# Interface mutations in a minibinder against methionine–tRNA ligase

The binder covered an exposed strand of methionine–tRNA ligase, the proline-containing loop after it, and an adjoining patch around a short helix. Hydrophobic side chains on this surface lay among lysines and acidic residues.

Target sequence: MSISYDDFKKLDLRVAKILKIEEIPGKTKIVKGEIDLGDETRDVIIGGAEFYEPEDLIGKTVIVVANLEPKKMAGVESNAMLLAADVNDKPFWLSVDPKVEPGTQIK

Starting binder sequence (78 residues): QRIIEEVIFDHGNYRVTLTFAAFPDVRNGRPRERVVYWVRARPLPGIEPDDAAMAAALAEGRRRAEVIAAELERELNQ

Co-folded model of the target and the binder:
Amino acid sequence: MSISYDDFKKLDLRVAKILKIEEIPGKTKIVKGEIDLGDETRDVIIGGAEFYEPEDLIGKTVIVVANLEPKKMAGVESNAMLLAADVNDKPFWLSVDPKVEPGTQIK
Amino acid sequence: QRIIEEVIFDHGNYRVTLTFAAFPDVRNGRPRERVVYWVRARPLPGIEPDDAAMAAALAEGRRRAEVIAAELERELNQ
Repeated sequence: MSISYDDFKKLDLRVAKILKIEEIPGKTKIVKGEIDLGDETRDVIIGGAEFYEPEDLIGKTVIVVANLEPKKMAGVESNAMLLAADVNDKPFWLSVDPKVEPGTQIK
Repeated sequence: QRIIEEVIFDHGNYRVTLTFAAFPDVRNGRPRERVVYWVRARPLPGIEPDDAAMAAALAEGRRRAEVIAAELERELNQ
């Protein structure tokens, strides 16, 4: 099924940077992240946490969709999602050159 | 980025580990080091996991990490 270019333009895709990570009590597959979106920071849920260590995530430049409808998970309200290649439920997050500033639009 | 500091302390029956990393940030055309962190909490040996106790330990870890990160950032950018 195809989508229109106007539908694609509805996505707010941005460069972001992971600033903080905190474990969630009782959860082994998700963590709470705080991401830098340039003009603001936001809390997000990051999946696949069981596959990675802090040095793999902290300070990482990532690509997010920033305009999802809000959804509450494990006490965290999240309206953005990190984009990843999914290889057997292990995420490989999309990135760009770290010189690209957080908040930069992806088109 | 690079790991620059690790702080470990106990809060109640939990051991809290704070890991700090630095990376260059060129926002606004000025290169500055920016400090980020990770907070982890694990029950002490022989202690059963308790979500409320873990949440309290993580909250204390977060409070301390914010102070330490700000101090590290000032030091790196002198």

The binder's third strand paired with the target strand through backbone hydrogen bonds to target Ile21, while its helix ran past target Lys20, Glu22 and Pro25. All structures and binding outcomes here are a prediction model's plausible estimates, and none was measured. Each trial was built on and compared with the current lead, initially the starting design.

## Trial 1: R27A

Binder Arg27, on the second strand, formed a salt bridge with target Asp36. When introduced into this binder, R27A had essentially no effect on predicted binding and was not kept. Alanine made no stable contact with the target. The bridge was probably dispensable, as exposed ion pairs often are when water can solvate both partners.

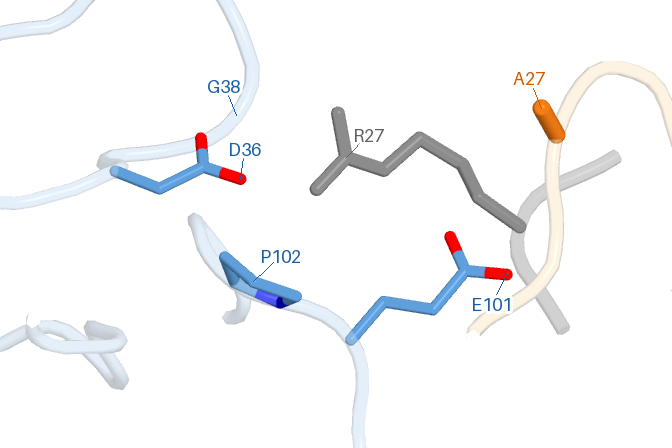
R27A near target Asp36, Glu101 and Pro102, with the old side chain in gray, the new one in orange and target residues in blue. Dashes in these pictures mark polar contacts in a single prediction; the discussion ignores those that don't recur across predictions.

## Trial 2: A41L and D51V

Binder Ala41, on the third strand, grazed target Glu23, and Asp51, in the binder's helix, rested against target Pro25. Against the current lead, the pair was predicted to lose heavily on binding, and it was dropped. The variant could not be placed reliably on the target. Leucine may have crowded the paired strands, or valine may have suited the helix poorly, but the two effects could not be separated.

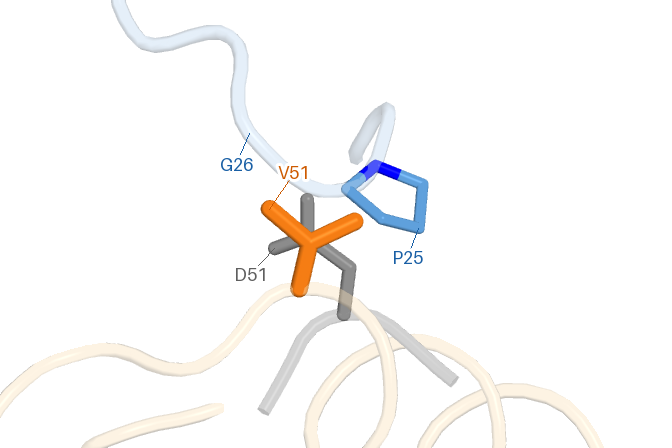
D51V beside target Pro25 and Gly26.

## Trial 3: R34P and A59T

Binder Arg34, on the third strand, lay against target Leu19 and formed a salt bridge with target Asp36, while Ala59 in the binder's helix had no lasting target contact. Computed against the current lead, the outcome was flat for binding, and neither mutation was retained.

Neither new residue engaged the target, and binder Arg27 also lost its bridge to target Asp36. Contacts elsewhere may have compensated: binder Glu33 formed a salt bridge with target Lys17, and binder Thr19 met target Pro54.

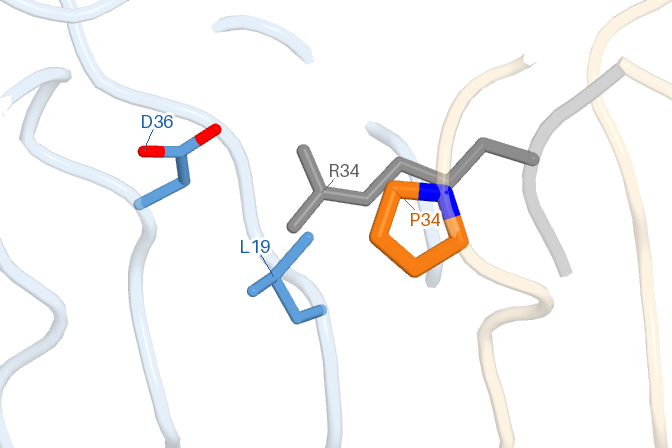
R34P beside target Leu19 and Asp36.

## Trial 4: A41K

Binder Ala41, with its glancing contact to target Glu23, was next mutated alone. Against the target, A41K made for a far worse predicted binder and was discarded. No dependable bound arrangement emerged, although a lysine near a glutamate might look attractive. Together with the earlier leucine variant, this suggested that the position had little room for a large side chain of either kind.

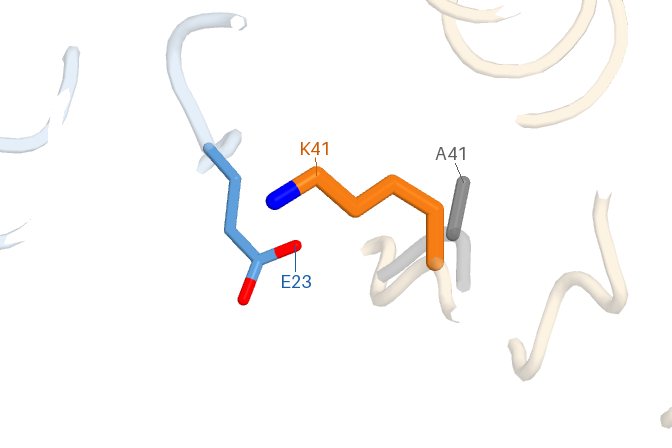
A41K near target Glu23, with the variant laid onto the earlier design's pose.

## Trial 5: M54I

Met54, in the binder's helix, leaned on target Pro25. In the M54I mutant, predicted binding was diminished, so methionine stayed. The modelled complex was too uncertain to assign new contacts. Isoleucine is also hydrophobic, but it is shorter and branches close to the backbone, so it may have fitted the proline ring less well than flexible methionine.

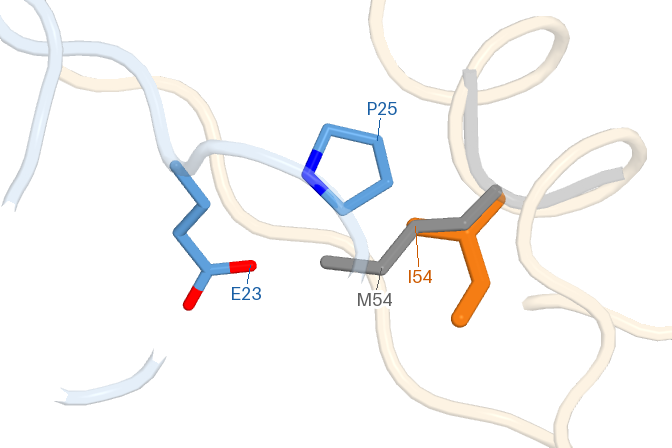
M54I beside target Glu23 and Pro25.

## Trial 6: W38A

Binder Trp38, on the third strand, touched target Ile21, Pro54, Leu57 and Ile58. When introduced into this binder, W38A greatly improved predicted binding, and the variant became the current lead.

Alanine kept only the contacts with target Pro54 and Ile58. However, binder Val39 gained a backbone hydrogen bond with target Glu23, and binder Thr19 and Ala21 reached target Glu55 and Ile58, respectively. The bulky indole had probably held the two proteins apart, so that removing it let the strands pair further.

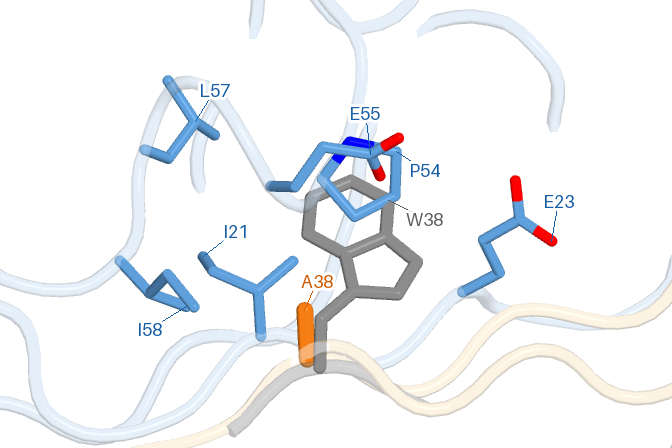
W38A among target Ile21, Pro54, Leu57 and Ile58.

## Trial 7: E66D

Glu66, in the binder's helix, formed a salt bridge with target Lys20. Against the current lead, now carrying W38A, E66D was a predicted tie and was not adopted. Aspartate kept the bridge, presumably because the flexible lysine could accommodate a shorter partner. A bridge between binder Arg42 and target Glu53 disappeared at no evident cost.

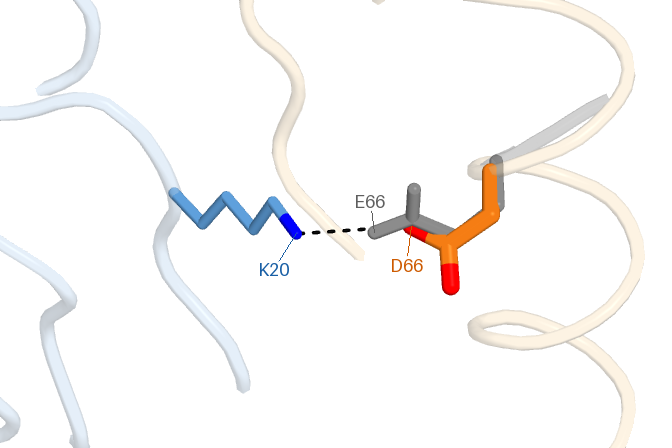
E66D beside target Lys20.

## Trial 8: R62H

Binder Arg62 reached from the helix to form a salt bridge with target Glu22. The computed outcome of R62H versus the current lead was strongly negative for binding, and arginine was retained.

Histidine touched target Glu22 without the salt bridge. Binder Ala38 gained a contact with target Glu55, but backbone hydrogen bonds were lost from binder Tyr37 to target Leu19 and Ile21, and from binder Val39 to target Ile21. The long, charged arginine may have steadied the strand pairing in a way that shorter, mostly neutral histidine could not.

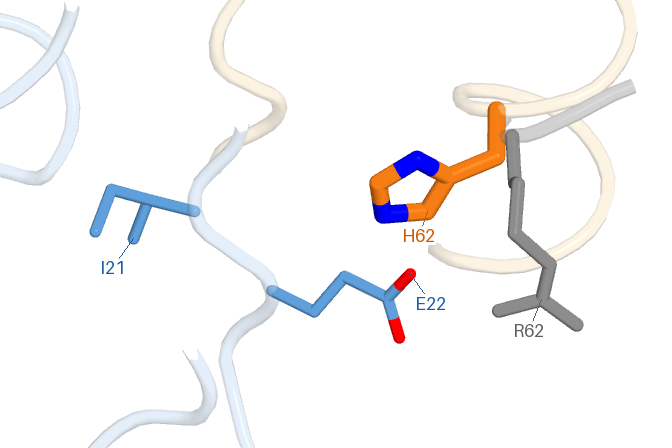
R62H beside target Ile21 and Glu22.

## Trial 9: L58R

Leu58, in the binder's helix, nestled against target Glu22, Glu23 and Pro25. L58R made for a much worse binder in the prediction and was set aside. The variant had no well-defined position on the target. Despite the nearby acids, this site probably called for compact nonpolar packing against the proline and the glutamates' carbon chains, where a long, charged group would be hard to bury.

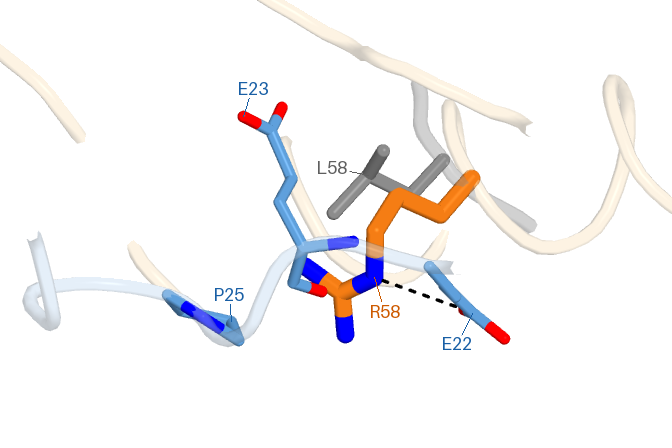
L58R beside target Glu22, Glu23 and Pro25.

## Trial 10: V36L

Binder Val36, on the third strand, sat against target Leu19 and Ile58. With V36L, modelled binding was diminished, and the current lead stood. Leucine touched the same target residues, and binder Arg27 gained a contact with target Pro102, so the contacts alone did not explain the loss. The extra bulk may have hindered close approach of the strands.

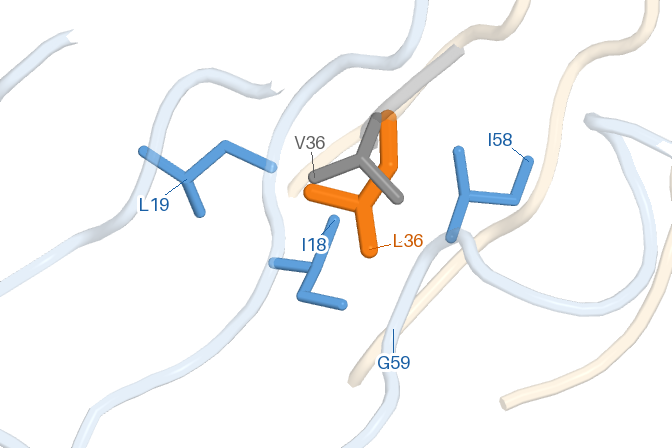
V36L among target Ile18, Leu19, Ile58 and Gly59.

## Trial 11: F20I

Binder Phe20, on the second strand, only brushed target Ile58. Introducing F20I left predicted binding about the same, and it was not carried forward. Isoleucine made no persistent target contact. Binder Arg62 added packing against target Glu22, while binder Arg42 lost its bridge to target Glu53. The aromatic ring seemed to contribute little directly to the interface.

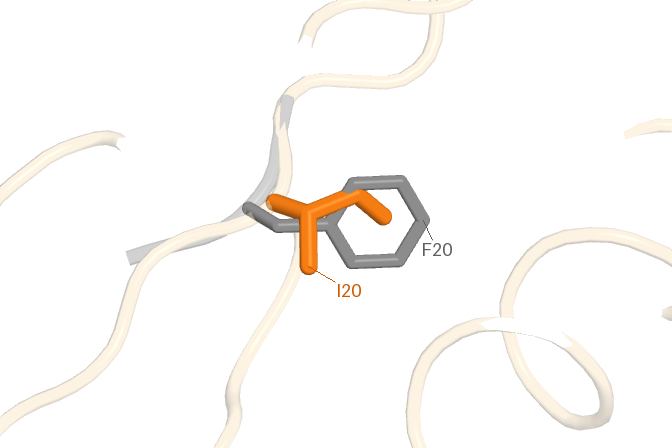
F20I, with no target residue near enough to be drawn.

## Trial 12: E5G

Binder Glu5, on the first strand, had no regular partner on the target. Against the current lead, E5G likely tied on computed binding, and glutamate stayed. Glycine did not engage the target either, and the bridge from binder Arg42 to target Glu53 again dropped out. Glycine can destabilize strands, but any such cost apparently did not reach the interface.

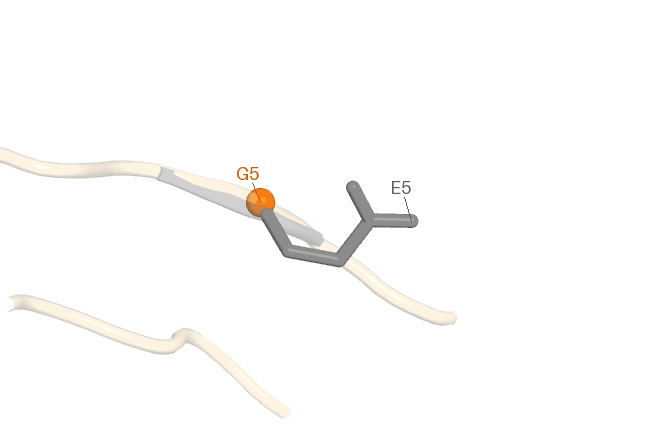
E5G, with no target residue within drawing range.

## Trial 13: F20A and D51L

Binder Phe20 lightly touched target Ile58, while binder Asp51 rested on target Pro25 and hydrogen-bonded to the backbone of target Gly26. Computed against the current lead, the pair was strongly negative for binding and was rejected.

Binder Ala20 had no stable target contact, and binder Leu51 still met target Pro25 but lost the hydrogen bond. Binder Arg62 gained packing against target Glu22. Both variants with a nonpolar residue at position 51 fared badly, which hinted that the aspartate mattered. Neither isolated it, however, and F20A could have weakened the binder's own core.

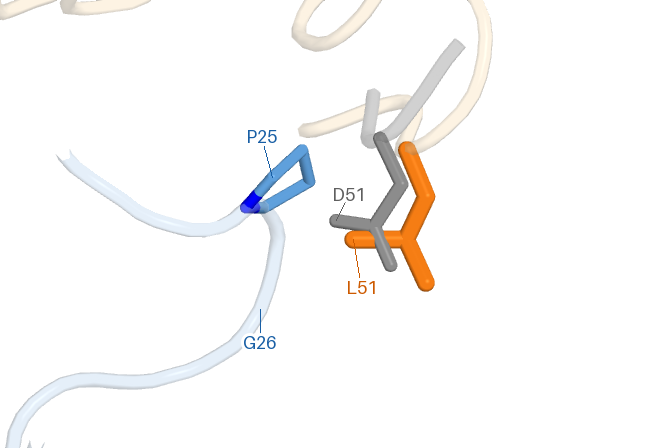
D51L beside target Pro25 and Gly26.

## Trial 14: R40P

Binder Arg40, on the third strand, lay across target Glu23 and Pro54 and formed salt bridges with target Glu53 and Glu55. R40P made for a far worse predicted binder and was not kept.

Proline preserved the packing but neither bridge. Binder Val39 also lost its backbone hydrogen bond with target Glu23, and binder Arg42 its bridge to target Glu53. The mutation probably both removed a useful charge from an acidic patch and distorted the pairing strand.

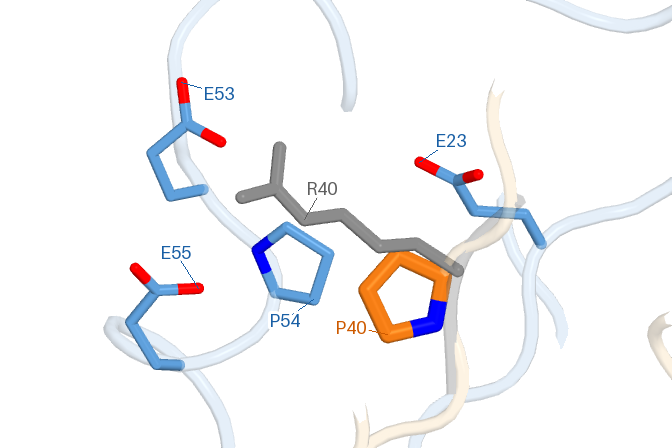
R40P among target Glu23, Glu53, Pro54 and Glu55.

## Trial 15: Q1S and V36S

The binder's N-terminal Gln1 hydrogen-bonded to the backbone of target Ile58 and touched target Gly59, while binder Val36 contacted target Leu19 and Ile58. In the double mutant, predicted binding was enhanced, and both mutations joined W38A in the current lead.

Binder Ser1 kept the glutamine's contacts. Binder Ser36 stayed against target Leu19 and added a hydrogen bond to the backbone of target Gly59. Binder Ala38 reached target Ile21, and binder Phe23 met target Leu19 as binder Arg34 left it. A small residue able to bond to the target backbone plausibly suited position 36, although neither serine was tested alone.

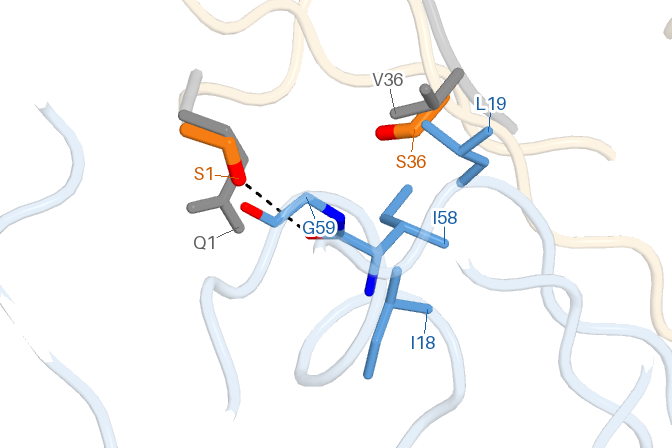
V36S and Q1S near target Ile18, Leu19, Ile58 and Gly59.

## Trial 16: F23S

Binder Phe23, on the second strand, covered target Lys17 and Leu19. When introduced into the current lead, F23S improved predicted binding and was kept.

Serine hydrogen-bonded to target Lys17, and binder Asp25 and Val26 came against target Lys17 and Lys99, respectively. The smaller, polar side chain probably let this stretch settle closer to the target. That gain apparently outweighed bringing binder Asp25 near the like charge of target Asp36.

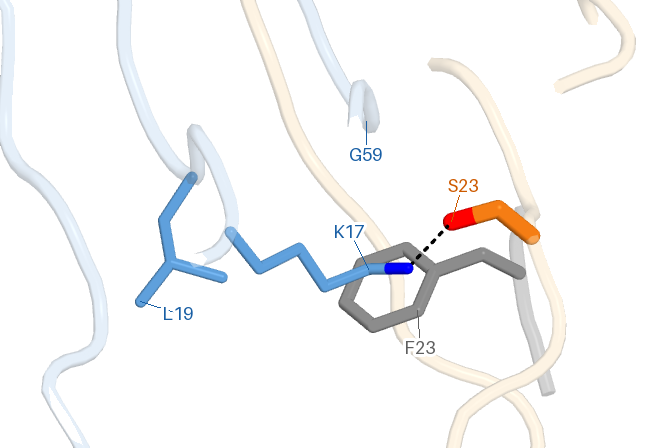
F23S beside target Lys17, Leu19 and Gly59.

## The design with Q1S, F23S, V36S and W38A

The best design overall carried these four mutations. It was predicted to bind far better than the starting design, and its interface was modelled with confidence.

Final binder sequence: SRIIEEVIFDHGNYRVTLTFAASPDVRNGRPRERVSYAVRARPLPGIEPDDAAMAAALAEGRRRAEVIAAELERELNQ

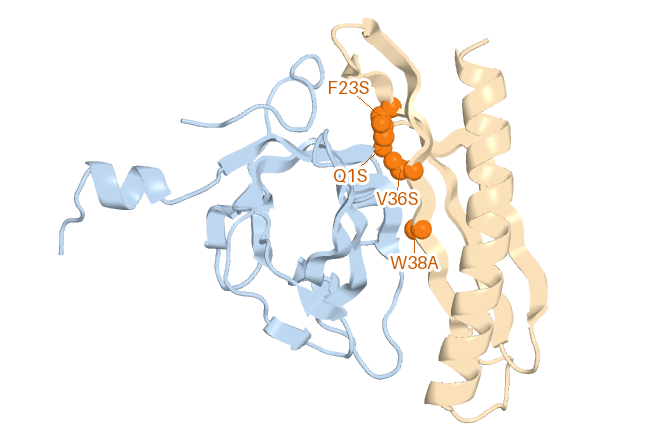
The whole final complex, with the target in pale blue, the binder in pale orange and the side chains changed by Q1S, F23S, V36S and W38A as orange spheres.

## What this target wants from a binder

The predictions favored close strand pairing, with the backbone of binder Tyr37 and Val39 bonded to target Leu19, Ile21 and Glu23. Small side chains did best around this pairing: alanine at binder position 38, facing target Pro54 and Ile58, and alanine at position 41. Serines offered hydrogen bonds from binder position 23 to target Lys17 and from position 36 to the target backbone, though the latter was tested only with Q1S.

Around that core, the predictions favored arginine at binder position 40 for target Glu53 and Glu55, and at position 62 for target Glu22. Target Pro25 was best covered by binder Met54 and Leu58, probably helped by binder Asp51. The bridges from binder Arg27 and Arg34 to target Asp36 seemed less important, and either acid served at binder position 66.

The changes to avoid, as modelled, were bulk at binder positions 36, 38 and 41, proline at 40, isoleucine at 54, arginine at 58 and histidine at 62. A nearby opposite charge or a large hydrophobic contact was not enough to make a side chain favorable, probably because it also had to leave room for the two backbones to meet.